# Antibody variants against a halobacterial ArsR family regulator

Target sequence: MTDVRFENGKRVIQRWDTVFSAVAAEPRRQLLVSLLDASPDGTVPLPESAINPNVPANPGTLEQELYHEHLPILADSGFIEWTVDPLVAARGPRFEEVAIVFDALHGVAGEIPDSLVVGCQRLERERQLSGDTGSDSRGRF

Starting antibody Fv: VH: QVQLVQSGAEVKKPGASVKVSCKAFGYTFTGYLTHWVRQAPGQGLEWVGWIDPLTGKTNYAQKFQGRVTMTRDTSISTAYMELSRLRSDDTAVYYCARRDPGVLVTAIWGQGTMVTVSS VL: DIQMTQSPSSVSASVGDRVTIACRASESVGNNLNWYQQRPGKAPQLLIYAASHLYSGVPSRFSGSGSGTDFTLTINSLQPEDFATYYCQQSYDDPWTFGGGTKLEIK

The two are predicted to dock like this:
């Protein structure tokens, strides 16, 4: 009885740790938001879909980081699937577990402190839309 | 192996409804969207929409808004498409389709369900 | 909605011929362009994905090229089993849209 509840509790804790680890890097956040915007069963090109347009980046360096670090982290957790040739990503079987973080944060964009919003074009857009009455837009990370 | 098996042919009168089923075998039903595509006799392919079996979320092509309802039963790995207020131009083969995880593109199709709407 | 224009609508050709089918998108779909073969009475079968990649089990006489808005399917050395209708399809944006089809008839 208690062993089943204890084991389920351990799994939930680990899944949350995995979700927060997935969103703890900018290239991973950019990629996950690109997948939110795309057709749910479409693919997005890499490295383009992991580029933050407001931050200078070397595409060759980013491509190496994606291949060796970011794509494996997201894929091992089931949040994305990806291929090498072509170098593309798609939503994985557990994508909705990480998507909820973006849905929640975008829904409260107007309440997020300036230190986390000012300079982030996407969150600034979502806050601006929230400030307009009848906002139905959500911020992205 | 991996396959989608659809319900049998249907004959309906105008104004009726039809519900087509699509049962998944060989992989995790809730991990991938189920798309519905139809083809009128002698015509091309037309996307109807998709359902996310995990969440129940749907997205329908605008021409079917208000007439199509997609549902699922995860306990039997089955997706459903119901089309109401049938017209003669709804006569078509209705396909379900899913992504092949290995190639990230829709490659797994049901055998099709013929729906005939005639007076 | 992204409109897919496919040409020609039909082709008559002989076994051994090279056949080329064109597909044009009304706006860029990047490489989110797929080609399907449909034999009479059968469900569509994937041939090419990501504009140029062969699906498993597809003969190498099939090839795809293009990106953005202009795409081509080529069948080199046409075989009797290639008699079918061919559709392009974009998966870049919802709603998914298909080309009007190209019916390949063998003379």
């Amino acid at each position: 009885m208690t062993d089943v509840r204890f084991e389920n509790g351990k799994r939930v804790i680990q899944r949350w740790d995995t979700v927060f680890s997935a969103v703890a890097a900018e290239p991973r956040r950019q990629l996950l938001v690109s997948l939110l915007d795309a057709s749910p069963d479409g693919t997005v090109p890499l490295p383009e879909s992991a580029i933050n347009p407001n931050v200078p980046a070397n595409p060759g360096t980013l491509e190496q980081e994606l291949y060796h670090e970011h794509l494996p982290i997201l894929a091992d957790s089931g949040f994305i699937e990806w291929t090498v040739d072509p170098l593309v990503a798609a939503r994985g079987p557990r994508f909705e577990e990480v998507a909820i973080v973006f849905d929640a944060l975008h829904g409260v964009a107007g309440e997020i402190p300036d230190s986390l919003v000012v300079g982030c074009q996407r969150l600034e857009r979502e806050r601006q839309l929230s400030g307009d009455t009848g906002s139905d837009s959500r911020g992205r990370f | 192996q991996v396959q989608l098996v659809q319900s049998g042919a249907e004959v309906k009168k105008p104004g009726a409804s039809v519900k087509v089923s699509c049962k998944a075998f060989g992989y995790t039903f809730t991990g991938y969207l189920t798309h519905w595509v139809r083809q009128a006799p002698g015509q091309g392919l037309e996307w109807v929409g998709w359902i996310d079996p995990l969440t129940g979320k749907t997205n329908y092509a605008q021409k079917f808004q208000g007439r199509v309802t997609m549902t699922r039963d995860t306990s039997i790995s089955t997706a459903y498409m119901e089309l109401s207020r049938l017209r003669s131009d709804d006569t078509a083969v209705y396909y379900c389709a899913r992504r092949d995880p290995g190639v990230l593109v829709t490659a797994i199709w049901g055998q099709g369900t013929m729906v005939t709407v005639s007076s | 909605d992204i409109q897919m224009t496919q040409s020609p609508s039909s082709v008559s050709a002989s076994v051994g011929d090279r056949v080329t089918i064109a597909c044009r998108a009304s706006e860029s779909v990047g490489n989110n362009l797929n080609w399907y073969q449909q034999r009479p009475g059968k469900a569509p079968q994937l041939l090419i994905y990501a504009a140029s990649h062969l699906y498993s089990g597809v003969p190498s006489r099939f090839s795809g090229s293009g990106s953005g808005t202009d795409f081509t399917l080529t069948i080199n050395s046409l075989q009797p089993e290639d008699f079918a209708t061919y559709y392009c399809q974009q998966s870049y944006d919802d709603p998914w849209t298909f080309g009007g089809g190209t019916k390949l008839e063998i003379k």

The target is an ArsR family transcriptional regulator from Halobacteria. The site comprises a loop from Ser39 to Pro45, strands and loops from Glu81 to Pro93, and helical Glu96. Antibody residues are marked HC (heavy chain) or LC (light chain), unmarked residues are the target's, and numbering is sequential along each chain. However plausible, all structures and binding effects here are computed, not measured.

## Around Ser39, Pro40 and Asp41

Introducing HC Leu33Tyr and LC Asp93Ser is predicted to raise binding greatly over the start. HC Tyr33 rests against Pro40 and Asp41, as the leucine does, and LC position 93 only grazes Ser39 either way. The contacts do not explain the gain, although a broader ring or one less negative charge near an acidic site could help. Both replacements are carried forward.

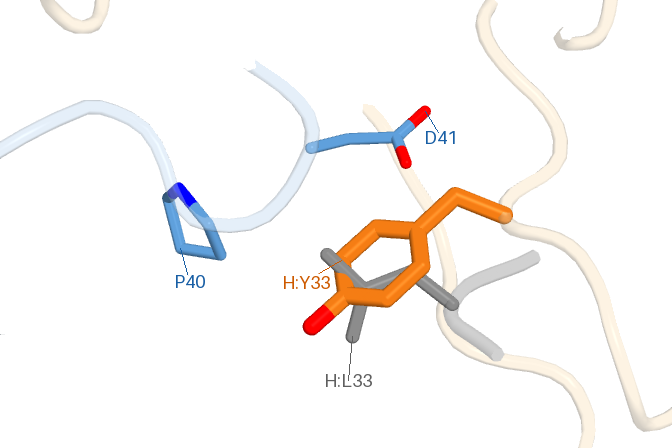
HC Leu33Tyr beside Pro40 and Asp41, with the old side chain gray, the new one orange and target residues blue. In every panel, a dashed line is a polar contact in that particular model; the text counts only contacts that most of the models share.

LC Ser91Arg with LC Trp96Leu is computed to be strongly unfavorable relative to the best design so far. LC Arg91 adds a salt bridge and a backbone hydrogen bond with Asp41, but LC Leu96 loses the tryptophan's hydrogen bond to Ser39 and its packing against Asp41. The new charge pair may not repay the lost ring, or the arginine may itself fit poorly.

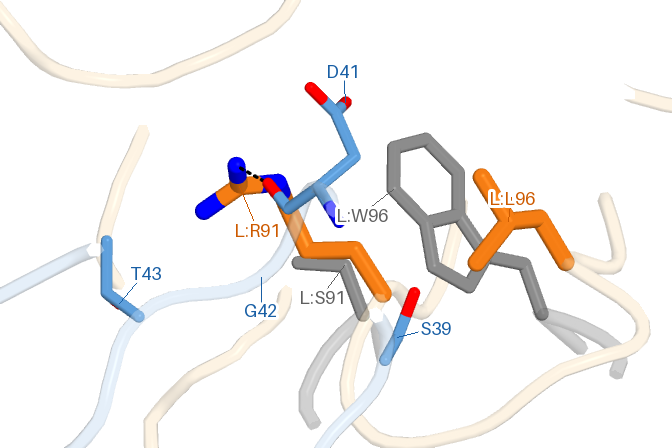
LC Ser91Arg and LC Trp96Leu with Ser39, Asp41, Gly42 and Thr43.

HC His35Pro with HC Arg99Ser is a large predicted regression, and no reliable complex emerges. In the best design so far, HC His35 hydrogen-bonds to Asp41, while HC Arg99 forms salt bridges with Asp41 and Glu81. Proline cannot donate that bond and serine is short and uncharged, so both acids probably lose partners.

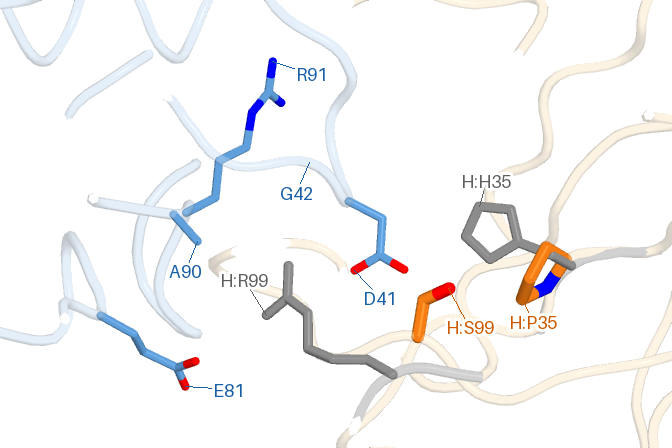
HC Arg99Ser and HC His35Pro, overlaid on the earlier pose, near Asp41, Glu81 and Arg91.

The design with LC Ala50His and LC Asp94Gln should bind far less tightly, by prediction, than the best design so far. Beforehand, LC Ala50 lies against Pro86 and LC Asp94 hydrogen-bonds to Ser39. The variant's placement is uncertain, so crowding at Pro86 and a disturbed bond to Ser39 are only possible causes.

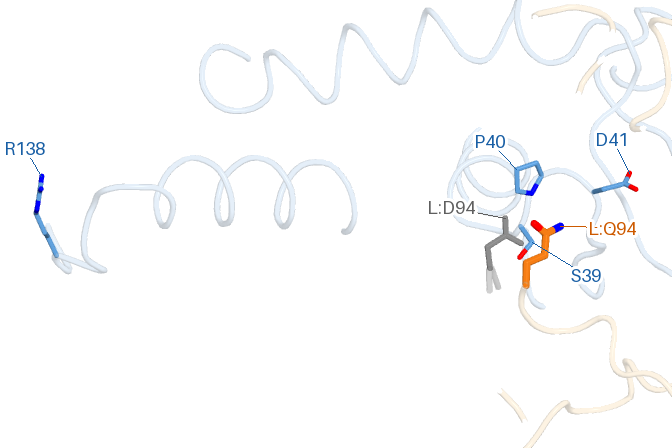
LC Asp94Gln with Ser39, Pro40, Asp41 and Arg138.

Modelled with HC Trp50Val and HC Arg99Trp, the antibody appears a much weaker binder and finds no convincing position on the target. The replacements remove the ring that covers Pro40 and the positive charge linking Asp41 and Glu81. Either loss could account for the result.

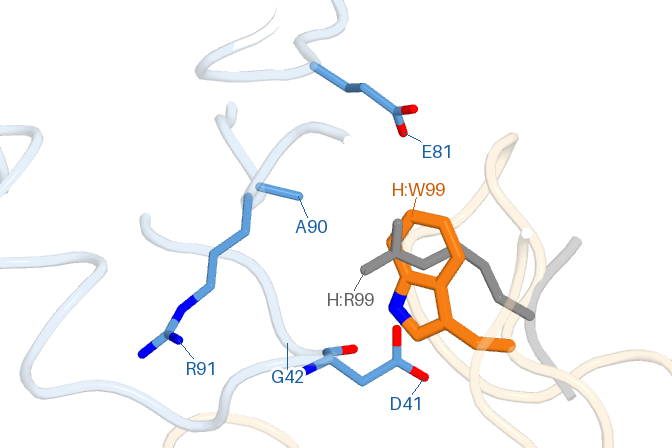
HC Arg99Trp, overlaid on the earlier pose, near Asp41, Glu81 and Arg91.

Introducing HC Asn59Asp and LC Trp96Phe is expected to leave binding about the same, and neither is kept. HC position 59 makes no lasting contact in either form. LC Phe96 lacks the tryptophan's hydrogen bond but packs against Ser39 and Asp41, suggesting that an aromatic face matters more here than that bond.

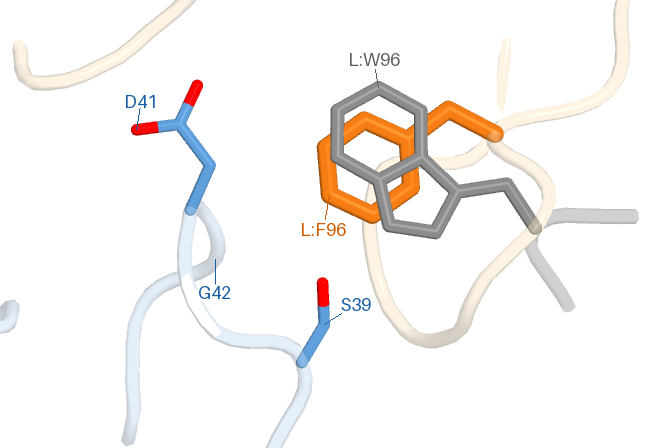
LC Trp96Phe with Ser39, Asp41 and Gly42.

## The Asp85–Pro86 loop, the strands and the Ser39 edge

LC His53Leu with LC Ser93Thr is strongly unfavorable in the prediction. LC Leu53 still touches Pro86 but gives up the histidine's hydrogen bond and packing with Asp85. LC position 93 stays marginal to Ser39, so the missing polar partner for Asp85 is the likelier cause.

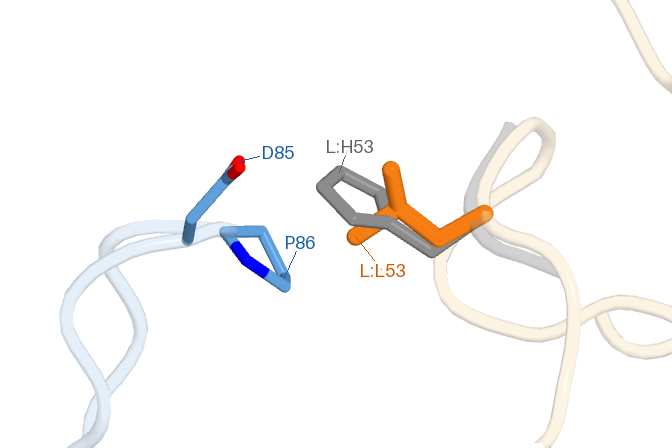
LC His53Leu with Asp85 and Pro86.

LC His53Trp with LC Asp94Ser marks a large computed step back from the best design so far. The original residues hydrogen-bond to Asp85 and Ser39, respectively. Tryptophan may be too bulky or serine too short, but without a dependable bound structure the cause remains open.

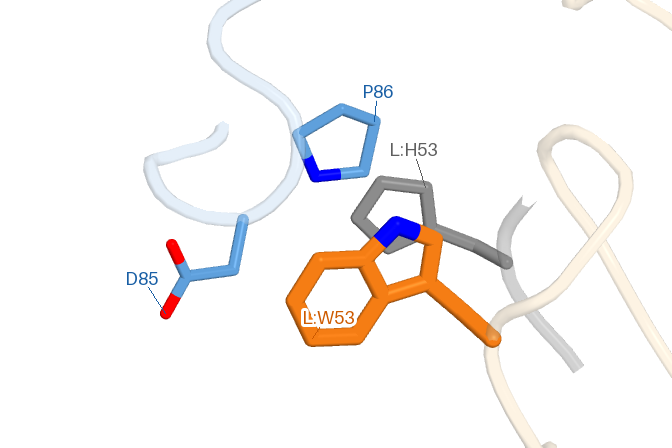
LC His53Trp with Asp85 and Pro86.

The design with HC Leu104Gln and LC Tyr92Arg is expected to bind less tightly than the best design so far. HC Leu104 spans Thr43, Glu81, Trp82 and Thr83, whereas glutamine retains only Thr43. LC Arg92 preserves the backbone-to-backbone hydrogen bond with Ser39, which points to lost nonpolar packing on the strand as the probable cost.

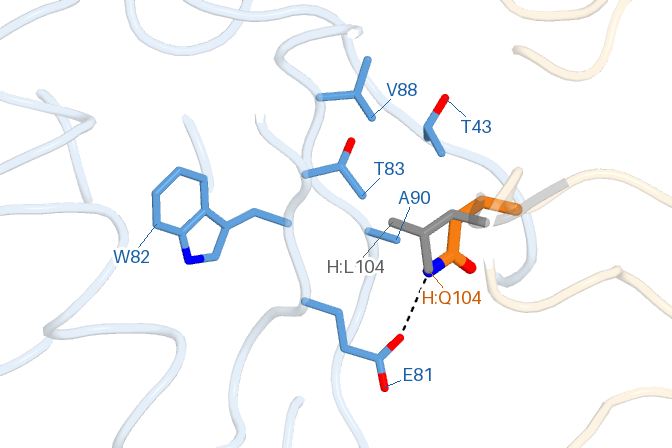
HC Leu104Gln with Thr43, Glu81, Trp82, Thr83, Val88 and Ala90.

With LC Tyr92Lys and LC Trp96Arg, the modelled antibody seems a weaker binder. LC Lys92 loses the backbone bond to Ser39. LC Arg96 bonds to the backbone of Asp41 but forfeits the tryptophan's packing there and its bond to Ser39. Positive charge appears a poor substitute for the ring.

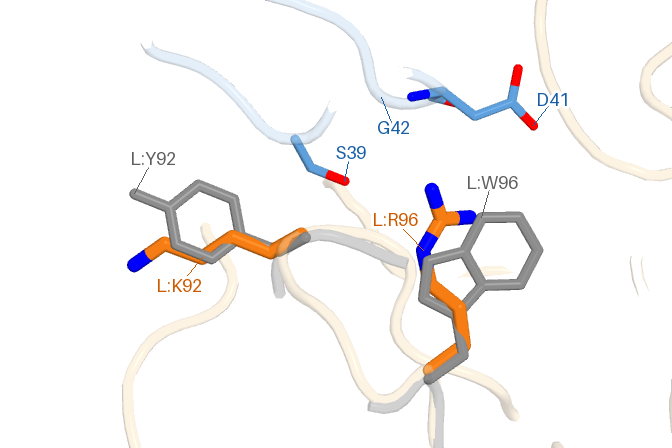
LC Trp96Arg and LC Tyr92Lys near Ser39, Asp41 and Gly42, with the old binder overlaid on the new pose.

Introducing LC Asn32His and LC His53Tyr is predicted to raise binding, and both are carried forward. LC His32 keeps the asparagine's hydrogen bond to the Thr43 backbone, though here not the one to its side chain. LC Tyr53, like the histidine, bonds to Asp85 and lies against Asp85 and Pro86, perhaps with a better reach. Elsewhere, HC Arg99 gains a bond to the Arg91 backbone and HC Leu104 reaches Ala90, while LC Ala50 leaves Pro86 and LC Tyr92 loses its bond to Ser39.

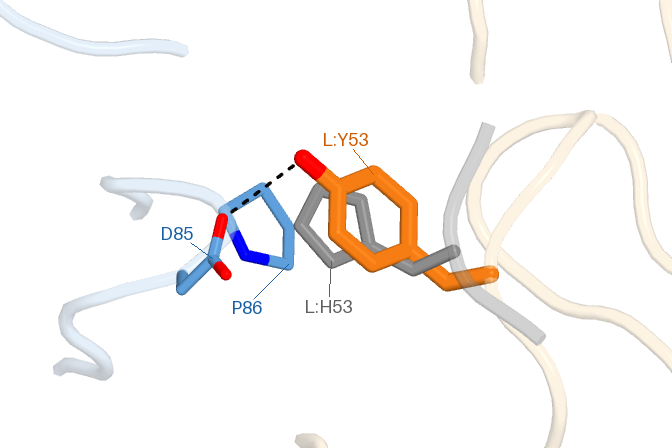
LC His53Tyr with Asp85 and Pro86.

## The Pro93 rim, Thr43 and the central contacts

HC Leu54Ile with LC Asp94Gln is computed to be strongly unfavorable and yields no trustworthy complex. In the best design so far, HC Leu54 only brushes Pro93, whereas LC Asp94 bonds to Ser39. A second large loss involving LC Asp94Gln casts suspicion on that replacement.

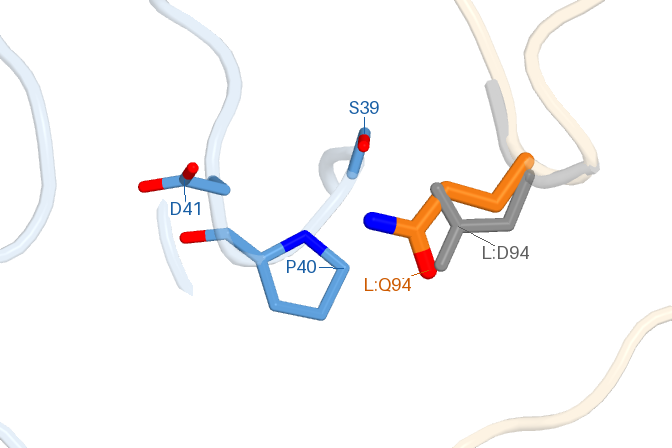
LC Asp94Gln, overlaid on the earlier pose, near Ser39, Pro40 and Asp41.

HC Gly31Ser with HC Arg99Phe is a steep predicted regression, with no well-defined binding mode. HC Gly31 scarcely meets Pro93, so the likelier cause is that phenylalanine cannot reproduce the arginine's salt bridges to Asp41 and Glu81 or its bond to the Arg91 backbone.

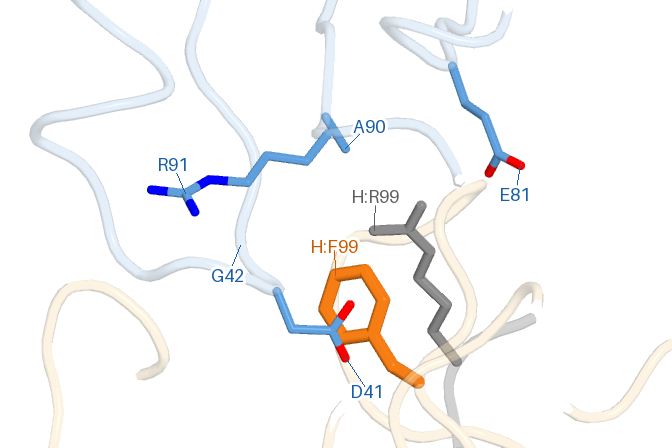
HC Arg99Phe, overlaid on the earlier pose, near Asp41, Glu81 and Arg91.

The design with LC His32Asn and LC Tyr92Lys is expected to bind about as well as the best design so far, and is not kept. LC Asn32 restores the bond to the Thr43 side chain, and LC Lys92 makes a backbone bond with Ser39. This tolerance of lysine suggests that LC Trp96Arg is the costlier half of the earlier pairing.

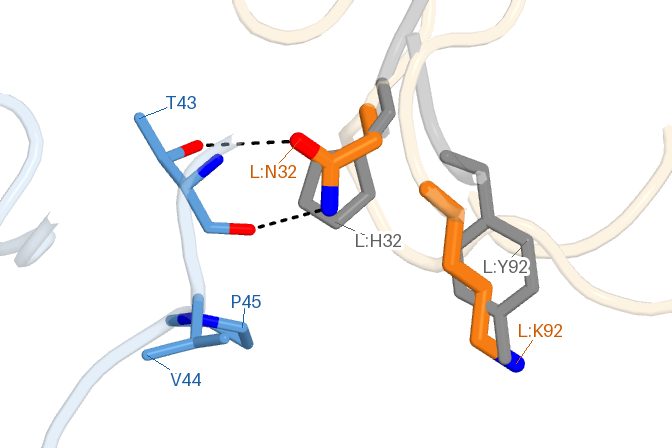
LC His32Asn and LC Tyr92Lys, with Thr43, Val44 and Pro45.

Modelled with HC Gly31Asp alone, the antibody appears a stronger binder, and the replacement is carried forward. Aspartate packs against Pro93, which glycine hardly reaches. No salt bridge appears, so the benefit plausibly comes from added contact surface.

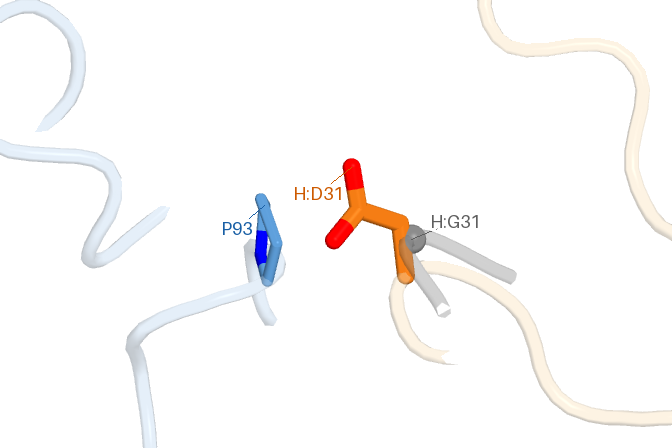
HC Gly31Asp with Pro93.

Introducing HC Gly102Glu and LC His32Asn leaves predicted binding essentially intact, and neither is kept. HC position 102 only skims Thr83 in either form. Here both histidine and asparagine at LC position 32 bond to the backbone and side chain of Thr43. Their apparent equivalence hints that LC Tyr53 drives the earlier joint gain, although it is never tested alone.

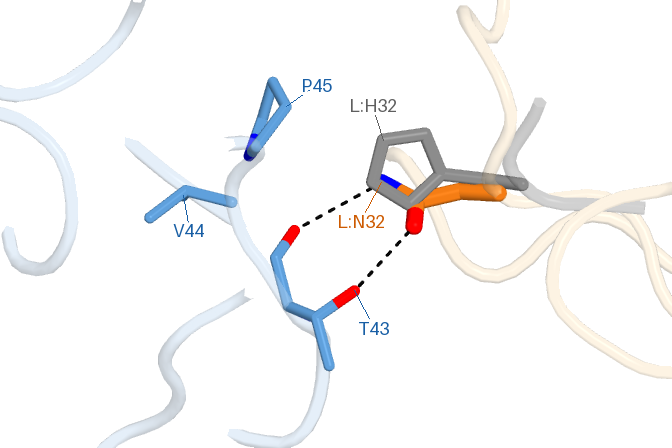
LC His32Asn with Thr43, Val44 and Pro45.

HC Leu104Met with LC Asp94Trp is predicted to be strongly unfavorable, and the antibody cannot be placed reliably. Methionine may fit less well than leucine among Thr43, Glu81, Trp82, Thr83 and Ala90. Tryptophan puts a bulky ring where aspartate bonds to Ser39, and the loss matches those of the other designs that replace LC Asp94.

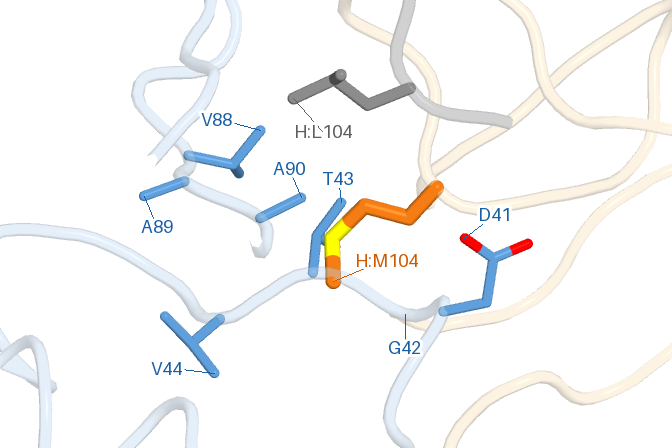
HC Leu104Met, overlaid on the earlier pose, near Thr43, Val88 and Ala90.

## The whole interface

The best design overall carries HC Gly31Asp, HC Leu33Tyr, LC Asn32His, LC His53Tyr and LC Asp93Ser. Its interface is confidently modelled, and it is predicted to bind far better than the start.

Final sequence: VH: QVQLVQSGAEVKKPGASVKVSCKAFGYTFTDYYTHWVRQAPGQGLEWVGWIDPLTGKTNYAQKFQGRVTMTRDTSISTAYMELSRLRSDDTAVYYCARRDPGVLVTAIWGQGTMVTVSS VL: DIQMTQSPSSVSASVGDRVTIACRASESVGNHLNWYQQRPGKAPQLLIYAASYLYSGVPSRFSGSGSGTDFTLTINSLQPEDFATYYCQQSYSDPWTFGGGTKLEIK

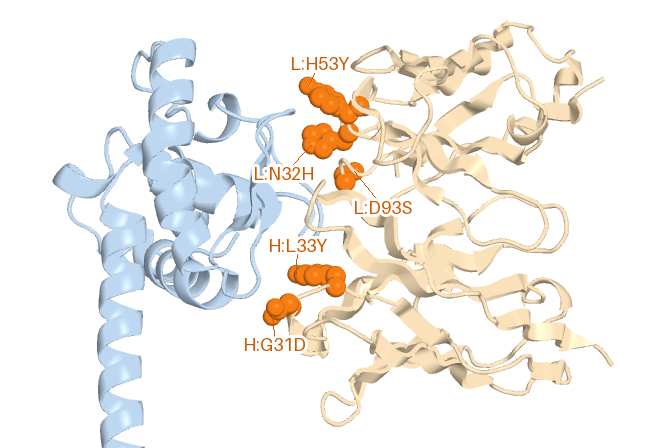
The final complex, with the target pale blue, the binder pale orange and side chains that differ from the start as orange spheres.

The predictions favor specific polar partners for this acidic site: HC Arg99 between Asp41 and Glu81, HC His35 at Asp41, LC Asp94 at Ser39, and tyrosine or histidine at LC position 53 for Asp85 and Pro86. For packing, they favor HC Tyr33 and HC Trp50 over Pro40, tryptophan or phenylalanine at LC position 96 against Asp41, HC Leu104 on the strands, and HC Asp31 at Pro93. Histidine or asparagine at LC position 32 serves Thr43.

They disfavor designs that replace HC Arg99 or LC Asp94, remove the ring at LC position 96, put leucine at LC position 53, or put glutamine at HC position 104. Only HC Gly31Asp is tested alone, so the other preferences are inferences from paired replacements.